# Reading a nanobody's interface with ribosomal protein bS20

The binder, a nanobody, covers a helical surface of small ribosomal subunit protein bS20 from a Bacillota bacterium. This patch spans the target's C-terminal stretch and part of a helix earlier in the chain. All structures and binding effects here are computed rather than measured, so they may be mistaken.

Target sequence: MANIKSQIKRIEVGERNNAHHSARKSETRTQVKKAELAIAAKNKEAAAVEVNKAISLLDKLSQDGIISTNSANRKKAHLQGELAAL

Starting nanobody: QVQLQESGGGLVQAGGSLRLSCAASGTTFSSNAVGWYRQAPGKEREFVATINPEGYPYYADSVKGRFTISRDNAKNTVYLQMNSLKPEDTAVYYCAVMEFRPNINFYWGQGTQVTVSS

Predicted complex (target, then binder):
Amino acid sequence: MANIKSQIKRIEVGERNNAHHSARKSETRTQVKKAELAIAAKNKEAAAVEVNKAISLLDKLSQDGIISTNSANRKKAHLQGELAAL
Amino acid sequence: QVQLQESGGGLVQAGGSLRLSCAASGTTFSSNAVGWYRQAPGKEREFVATINPEGYPYYADSVKGRFTISRDNAKNTVYLQMNSLKPEDTAVYYCAVMEFRPNINFYWGQGTQVTVSS
């Protein structure tokens, strides 16, 4: 007989994992926005700080498999290039 | 400690091509972003292109579609392929290694002259 309690538990664990991943993605998007705002303000010191924070979050998401390596690397290159252009 | 040597500059007619090279010593080139900048007489140094450690490029709008940056980590070398050259591209081209942590630091090469005649 299939274990209905075990199947329900699997679904509940999956829903909690999805919520956690979404929260981490949202945190990362917020940090990327902070970096972009500092770049737009032409504040090199603040931009370097916020870009480095964004890169760290992108690396962690990629390392944990929450976003693809290519997606993380493209976003990092964009931030690093914008910082280099200041 | 860190030493960068540009090469490949010269005189070329408009519409022509050049490939610049930047060889590095005294650093792990693969761990840093590397870029090209240029400075025309009487103008401020301007950004041209970067390539991050993972090999993804970023270009200034003025060179997109004409210039290609690439890296060869085994040779500790970065390249700038410049196609469809214009007189406005005339400048001294500088290679730079960019450290972003803990602070922004740039290490510059000596530069190589690129002259595009009409």

Residues are numbered sequentially along each chain, not by an antibody scheme. Both chains have an N52.

At the start, the binder's CDR2 loop lies along the target from N70 to E82, while CDR3 reaches target A48, N52, Q80 and L83. In the binder's framework, Y37 hydrogen-bonds to the backbone of target A84, and F47 rests against target A84 and A85. Every substitution is made in the binder, and each trial is compared with the incumbent, the best design up to that point.

## CDR2 and its helix, with F100

What happens when Y58F in CDR2 is combined with F100G in CDR3? The design ranks lower than the start. F58 keeps the tyrosine's contacts with target H78, G81 and E82. G100, however, makes no lasting contact, whereas F100 lies against target Q80 and L83 and bonds through its backbone to target N52. Losing that ring is a plausible cause, but the pair cannot be separated.

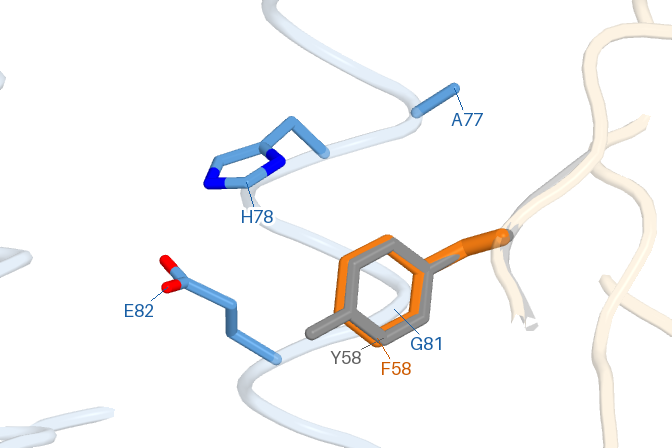
Y58F beside target H78, G81 and E82, with the old side chain in gray, the new one in orange and target residues in blue. In every panel, a dashed line is a polar contact in that particular model; the text counts only contacts that most of the models share.

How does Y58I fare on its own? Predicted affinity falls sharply, and the binder can no longer be placed reliably. Target G81 has no side chain, leaving a stretch of helix that a flat ring can cover. A shorter, branched isoleucine is probably a poor match for that shape.

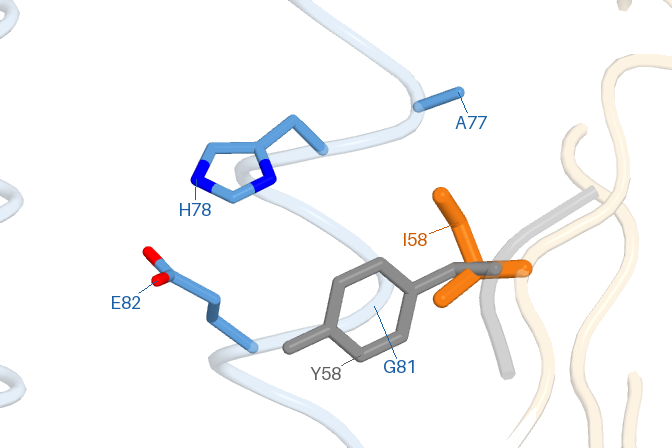
Y58I near target H78, G81 and E82.

What does N52T do in CDR2? It ranks far lower, with no dependable model of the complex. The binder's N52 hydrogen-bonds to the backbone of target N73 and sits against A77. Threonine is also polar, but its hydroxyl may lack the reach to replace the amide.

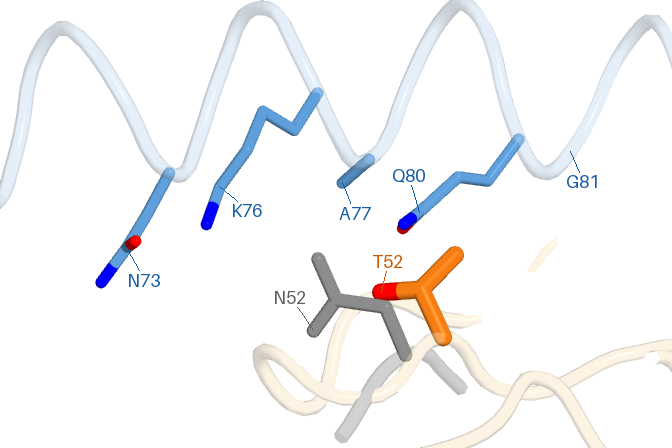
Binder N52T near target N73, K76, A77 and Q80.

What follows from removing a CDR2 hydroxyl with Y56F? The design is predicted to bind more tightly and becomes the incumbent. Y56 hydrogen-bonds to target N70 and lies against N73 and R74, while F56 gives up the bond but fits against all of these residues. A polar group must shed water to enter an interface, so the bond may not repay its cost.

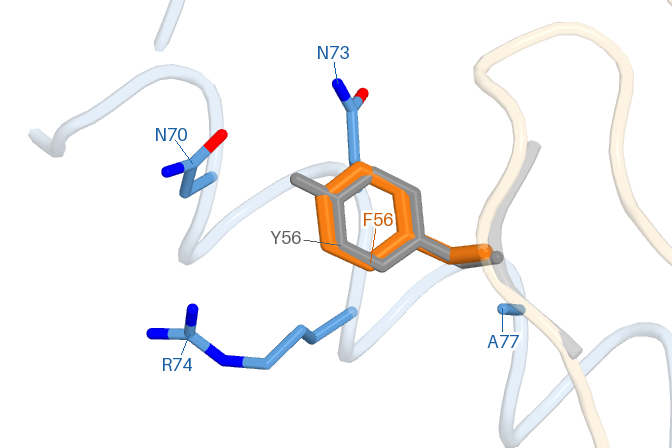
Y56F beside target N70, N73 and R74.

## Position 101 and the CDR2 contacts

What is the effect of R101W in CDR3? It is predicted to diminish binding. In the incumbent, R101 only grazes target N52, and tryptophan makes fuller contact with it. The contacts do not explain the decline.

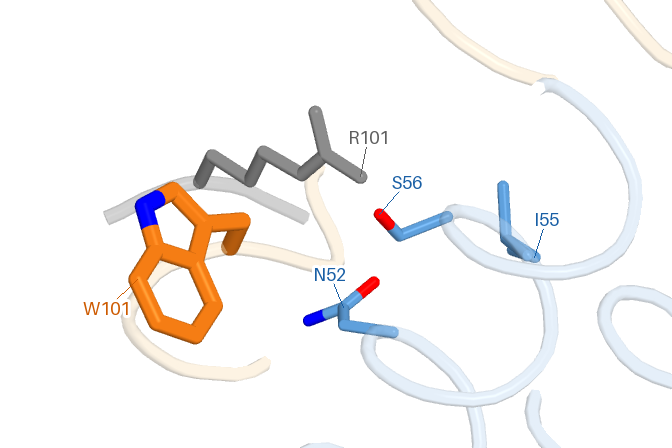
R101W near target N52, I55 and S56.

How does the design respond to E54T in CDR2? Predicted affinity is lower. E54 rests against target N73 and forms a salt bridge with K76, whereas the short, neutral threonine meets A77 and the binder shifts position. Binder A33 and T50 pick up target Q80 and A84, respectively, and binder N52 moves its hydrogen bond from the backbone of N73 to that of A77. But F56 loses target N70 and N73, suggesting that the salt bridge helps hold the loop in register.

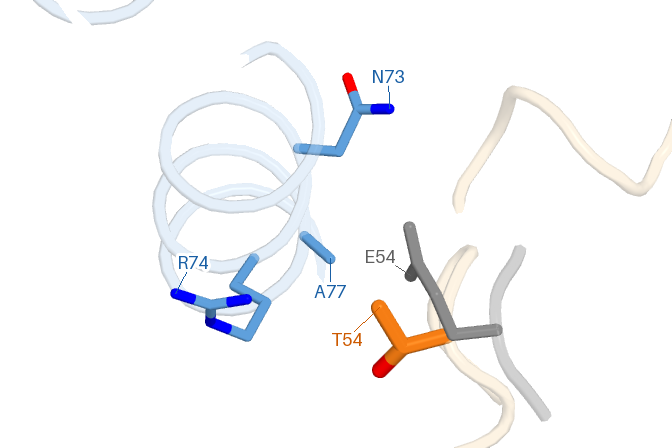
E54T near target N73, R74 and A77, with the old binder superimposed on the new pose.

And E54P at the same position? This design is predicted to bind much more weakly. Proline still touches target N73 but cannot pair with K76. Both replacements remove the negative charge, and proline's constraint on the backbone may add to the cost.

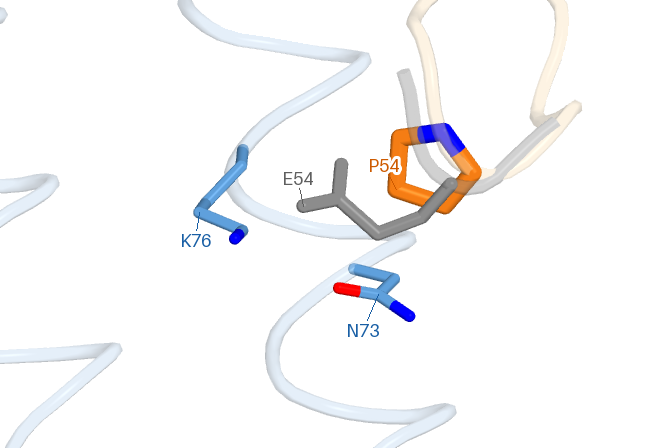
E54P beside target N73 and K76.

What comes of pairing F56V with I104L in CDR3? The pair ranks lower. V56 touches target N73 and A77 but misses N70 and R74, which the ring reaches. L104 keeps the isoleucine's contacts with target A48 and L83. The contacts point toward position 56, though neither substitution is tested alone.

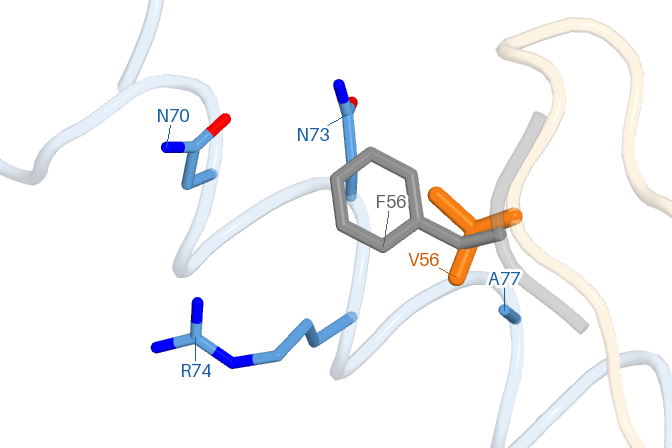
F56V near target N70, N73, R74 and A77.

## The target's C-terminus and its surroundings

What happens when CDR3 takes both N105R and F106R? Predicted affinity rises, and both arginines are carried forward in the new incumbent. Neither original residue holds a stable contact with the target, and nor does R105. R106, though, hydrogen-bonds to the backbone of target A84, which binder I104 now touches too. Carbonyls at a helix's C-terminal end often lack partners, so arginine plausibly suits this spot, although this trial cannot divide the credit.

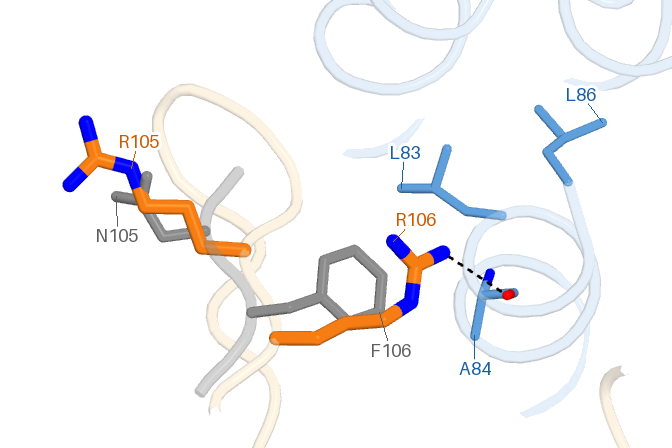
F106R and N105R near target L83, A84 and L86.

Back in CDR2, what does F56S do? The design is predicted to bind more weakly. Serine only brushes target N73, R74 and A77, in place of the ring's broad contact with N70, N73 and R74. Binder N52 also loses its bond to the N73 backbone, so the ring may steady its neighbors.

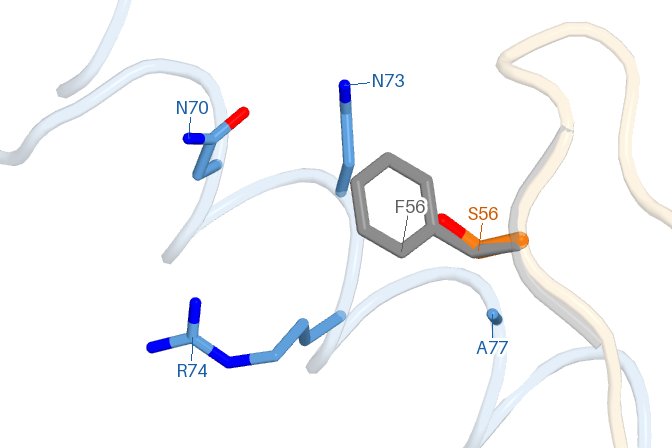
F56S near target N70, N73, R74 and A77.

How do R101W and R106Y fare together? They rank far lower. W101, like the arginine, merely skims target N52. Y106 makes only glancing contact with target L83 and A84, losing the backbone bond, and binder I104 moves from A84 to A48. R101W already ranks lower alone in an earlier design, so the whole drop cannot be assigned to position 106.

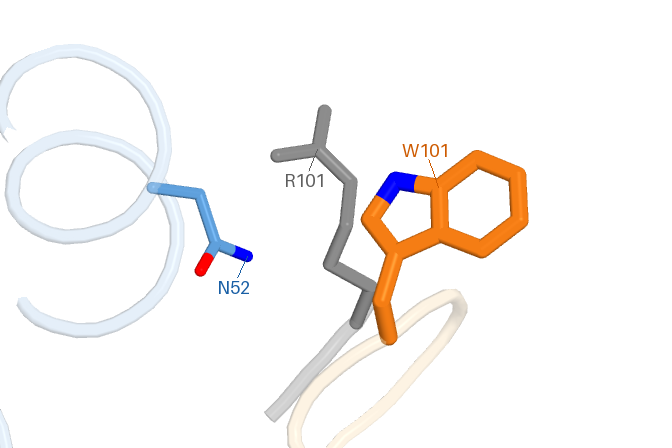
R101W beside target N52.

What does R106F do by itself, with R105 still in place? Predicted affinity is much lower. Phenylalanine cannot donate the hydrogen bond to target A84 and finds no persistent contact. Binder I104 again trades A84 for A48, and F100 loses its backbone bond to target N52. This reversal isolates R106 as important and suggests that it helps position the whole loop.

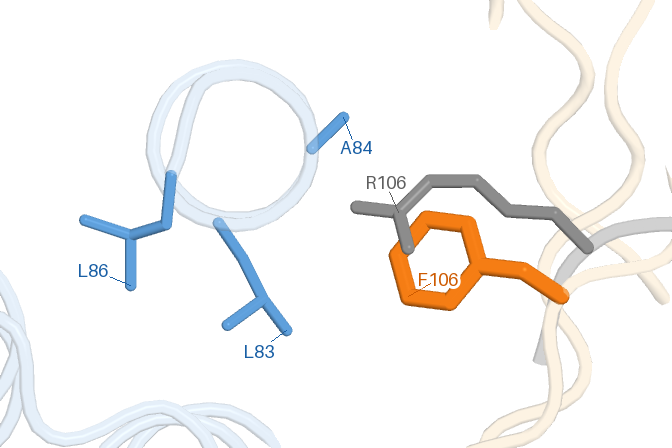
R106F near target L83, A84 and L86.

## Side chains across CDR2 and CDR3

What is the result of Y58F with I104V? The combination is predicted to diminish binding. F58 again preserves contact with target H78, G81 and E82, while the smaller V104 meets A48 and L83 instead of A84. Both designs containing Y58F rank lower, but each has another substitution, so the value of the hydroxyl stays unresolved.

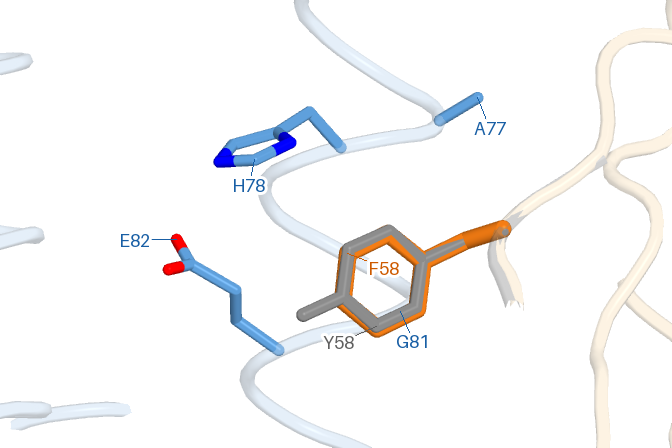
Y58F beside target H78, G81 and E82.

How does R101T compare? Predicted affinity is essentially unchanged, and the incumbent stays. Both side chains make only marginal contact with target N52, so arginine's length and charge appear to contribute little here.

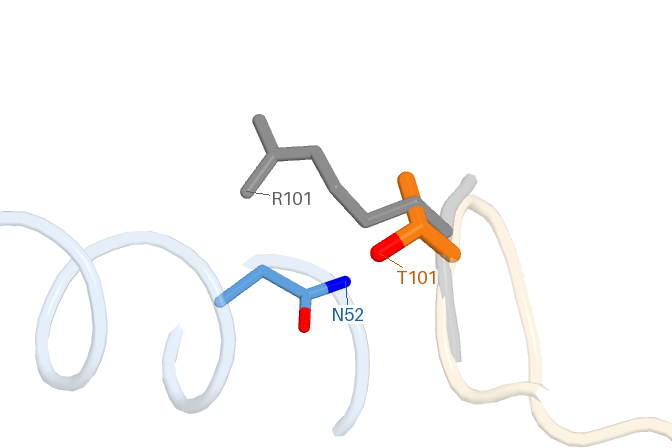
R101T beside target N52.

What about F56I? It ranks far lower. Isoleucine keeps none of the ring's contacts with target N70, N73 and R74, and binder N52 loses its bond to the N73 backbone. Taken with valine and serine, this suggests that the site needs the breadth of an aromatic ring, and that hydrophobicity alone is not enough.

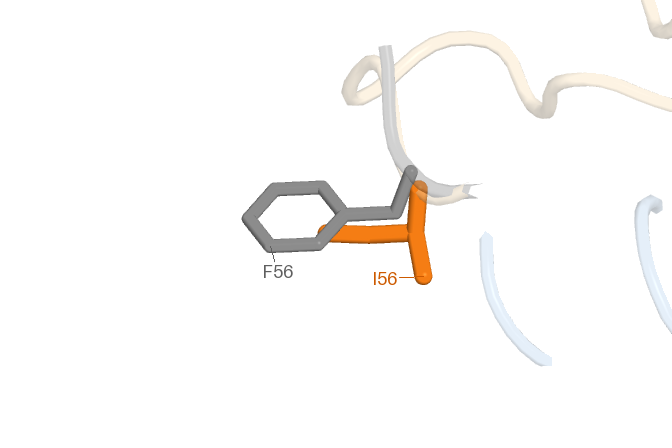
F56I with the old binder superimposed on the new pose, where no target residue is near enough to be drawn.

What happens with N52G in the binder? Predicted affinity falls steeply, and the model settles on no trustworthy arrangement. Glycine has no side chain to bond with the backbone of target N73 or to rest against A77. As with threonine, the missing amide is a likely cause.

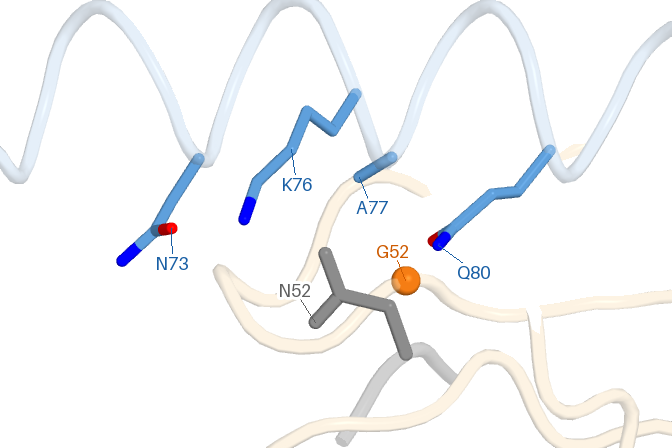
Binder N52G near target N73, K76, A77 and Q80.

What does R101Y bring to CDR3? It is predicted to boost binding, and this design takes over as incumbent. Where arginine hardly reaches target N52, tyrosine lies against both N52 and V49. Binder I104 exchanges target A84 for L86, R106 adds a bond to the L86 backbone, and F100 gains A84 while losing its backbone bond to target N52. Since tryptophan ranks lower here, the gain probably reflects tyrosine's particular fit and these adjustments more than aromatic character alone.

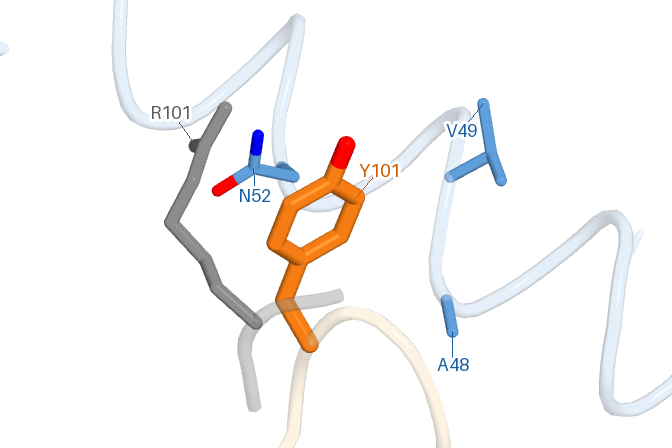
R101Y beside target A48, V49 and N52.

How does I104H fare in this setting? The design ranks lower. I104 now nestles against target K44, L83 and L86, while histidine touches K44 and A48 and leaves both leucines. Binder N52 gains a hydrogen bond to target Q80, but this apparently does not make up for the lost hydrophobic contact.

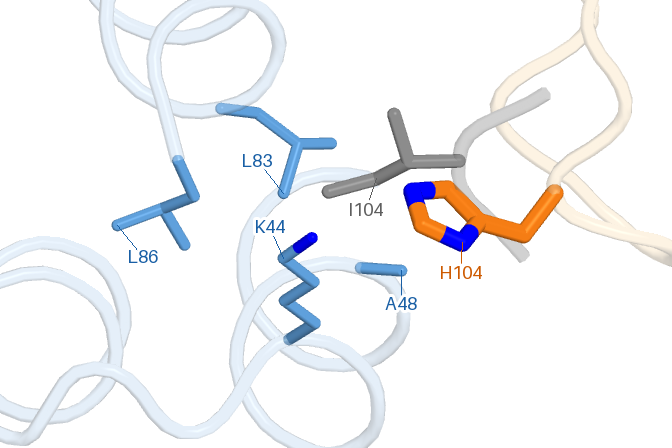
I104H near target K44, A48, L83 and L86.

What follows from T50I and N52Y together in CDR2? The design is predicted to bind far more weakly, and its placement on the target is uncertain. In the incumbent, T50 lightly touches target G81 and A84, and binder N52 bonds to the N73 backbone. Larger side chains may crowd the helix, and the amide is gone again, but the two effects cannot be told apart.

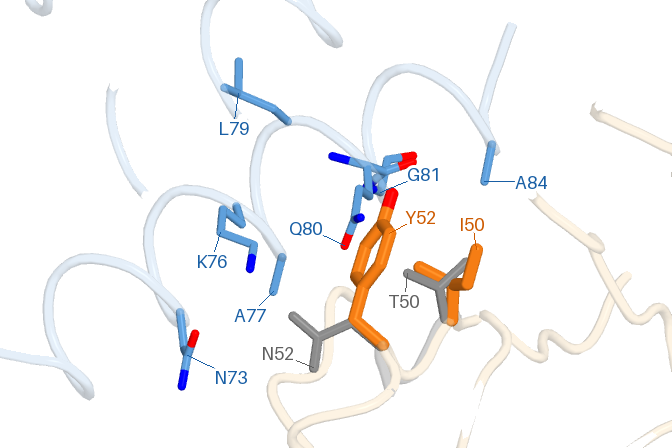
Binder N52Y and T50I near target N73, A77, G81 and A84, with the variant superimposed on the earlier design's pose.

## What this target wants from a binder

The best design carries Y56F, R101Y, N105R and F106R. It ranks far higher than the start, and its interface is predicted with confidence.

Final nanobody: QVQLQESGGGLVQAGGSLRLSCAASGTTFSSNAVGWYRQAPGKEREFVATINPEGFPYYADSVKGRFTISRDNAKNTVYLQMNSLKPEDTAVYYCAVMEFYPNIRRYWGQGTQVTVSS

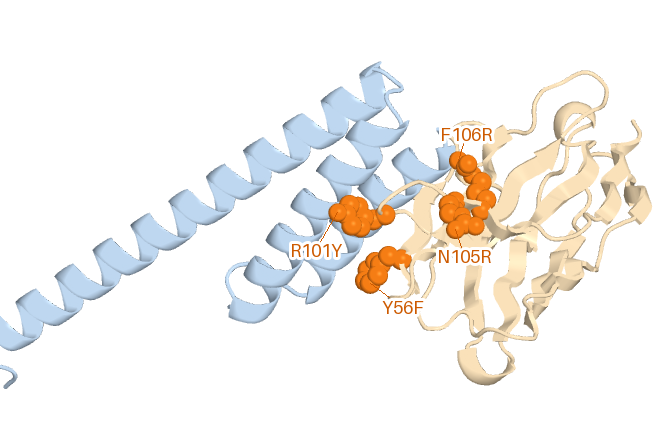
The whole final complex, with the target in pale blue, the binder in pale orange and side chains that differ from the start as orange spheres.

In the binder's CDR2, the predictions favor asparagine at 52 to bond with the backbone of target N73, and glutamate at 54 to pair with target K76. They also favor flat rings along this helix: phenylalanine at 56 over N70, N73 and R74, and tyrosine at 58 over H78, G81 and E82.

In CDR3, they favor tyrosine at 101 against target V49 and N52, isoleucine at 104 against K44, L83 and L86, and arginine at 106 to bond with the backbone of A84 and L86. Binder F100 covers target Q80, L83 and A84, though it is never changed alone, and R105 has no demonstrated role. Binder Y37, F47 and M98 also meet target A84 but remain untested.

The predictions argue against replacing the binder's N52, putting threonine or proline at 54, or trading the CDR2 rings for small or branched side chains. They likewise disfavor tryptophan at 101, histidine at 104 and an aromatic ring in place of R106.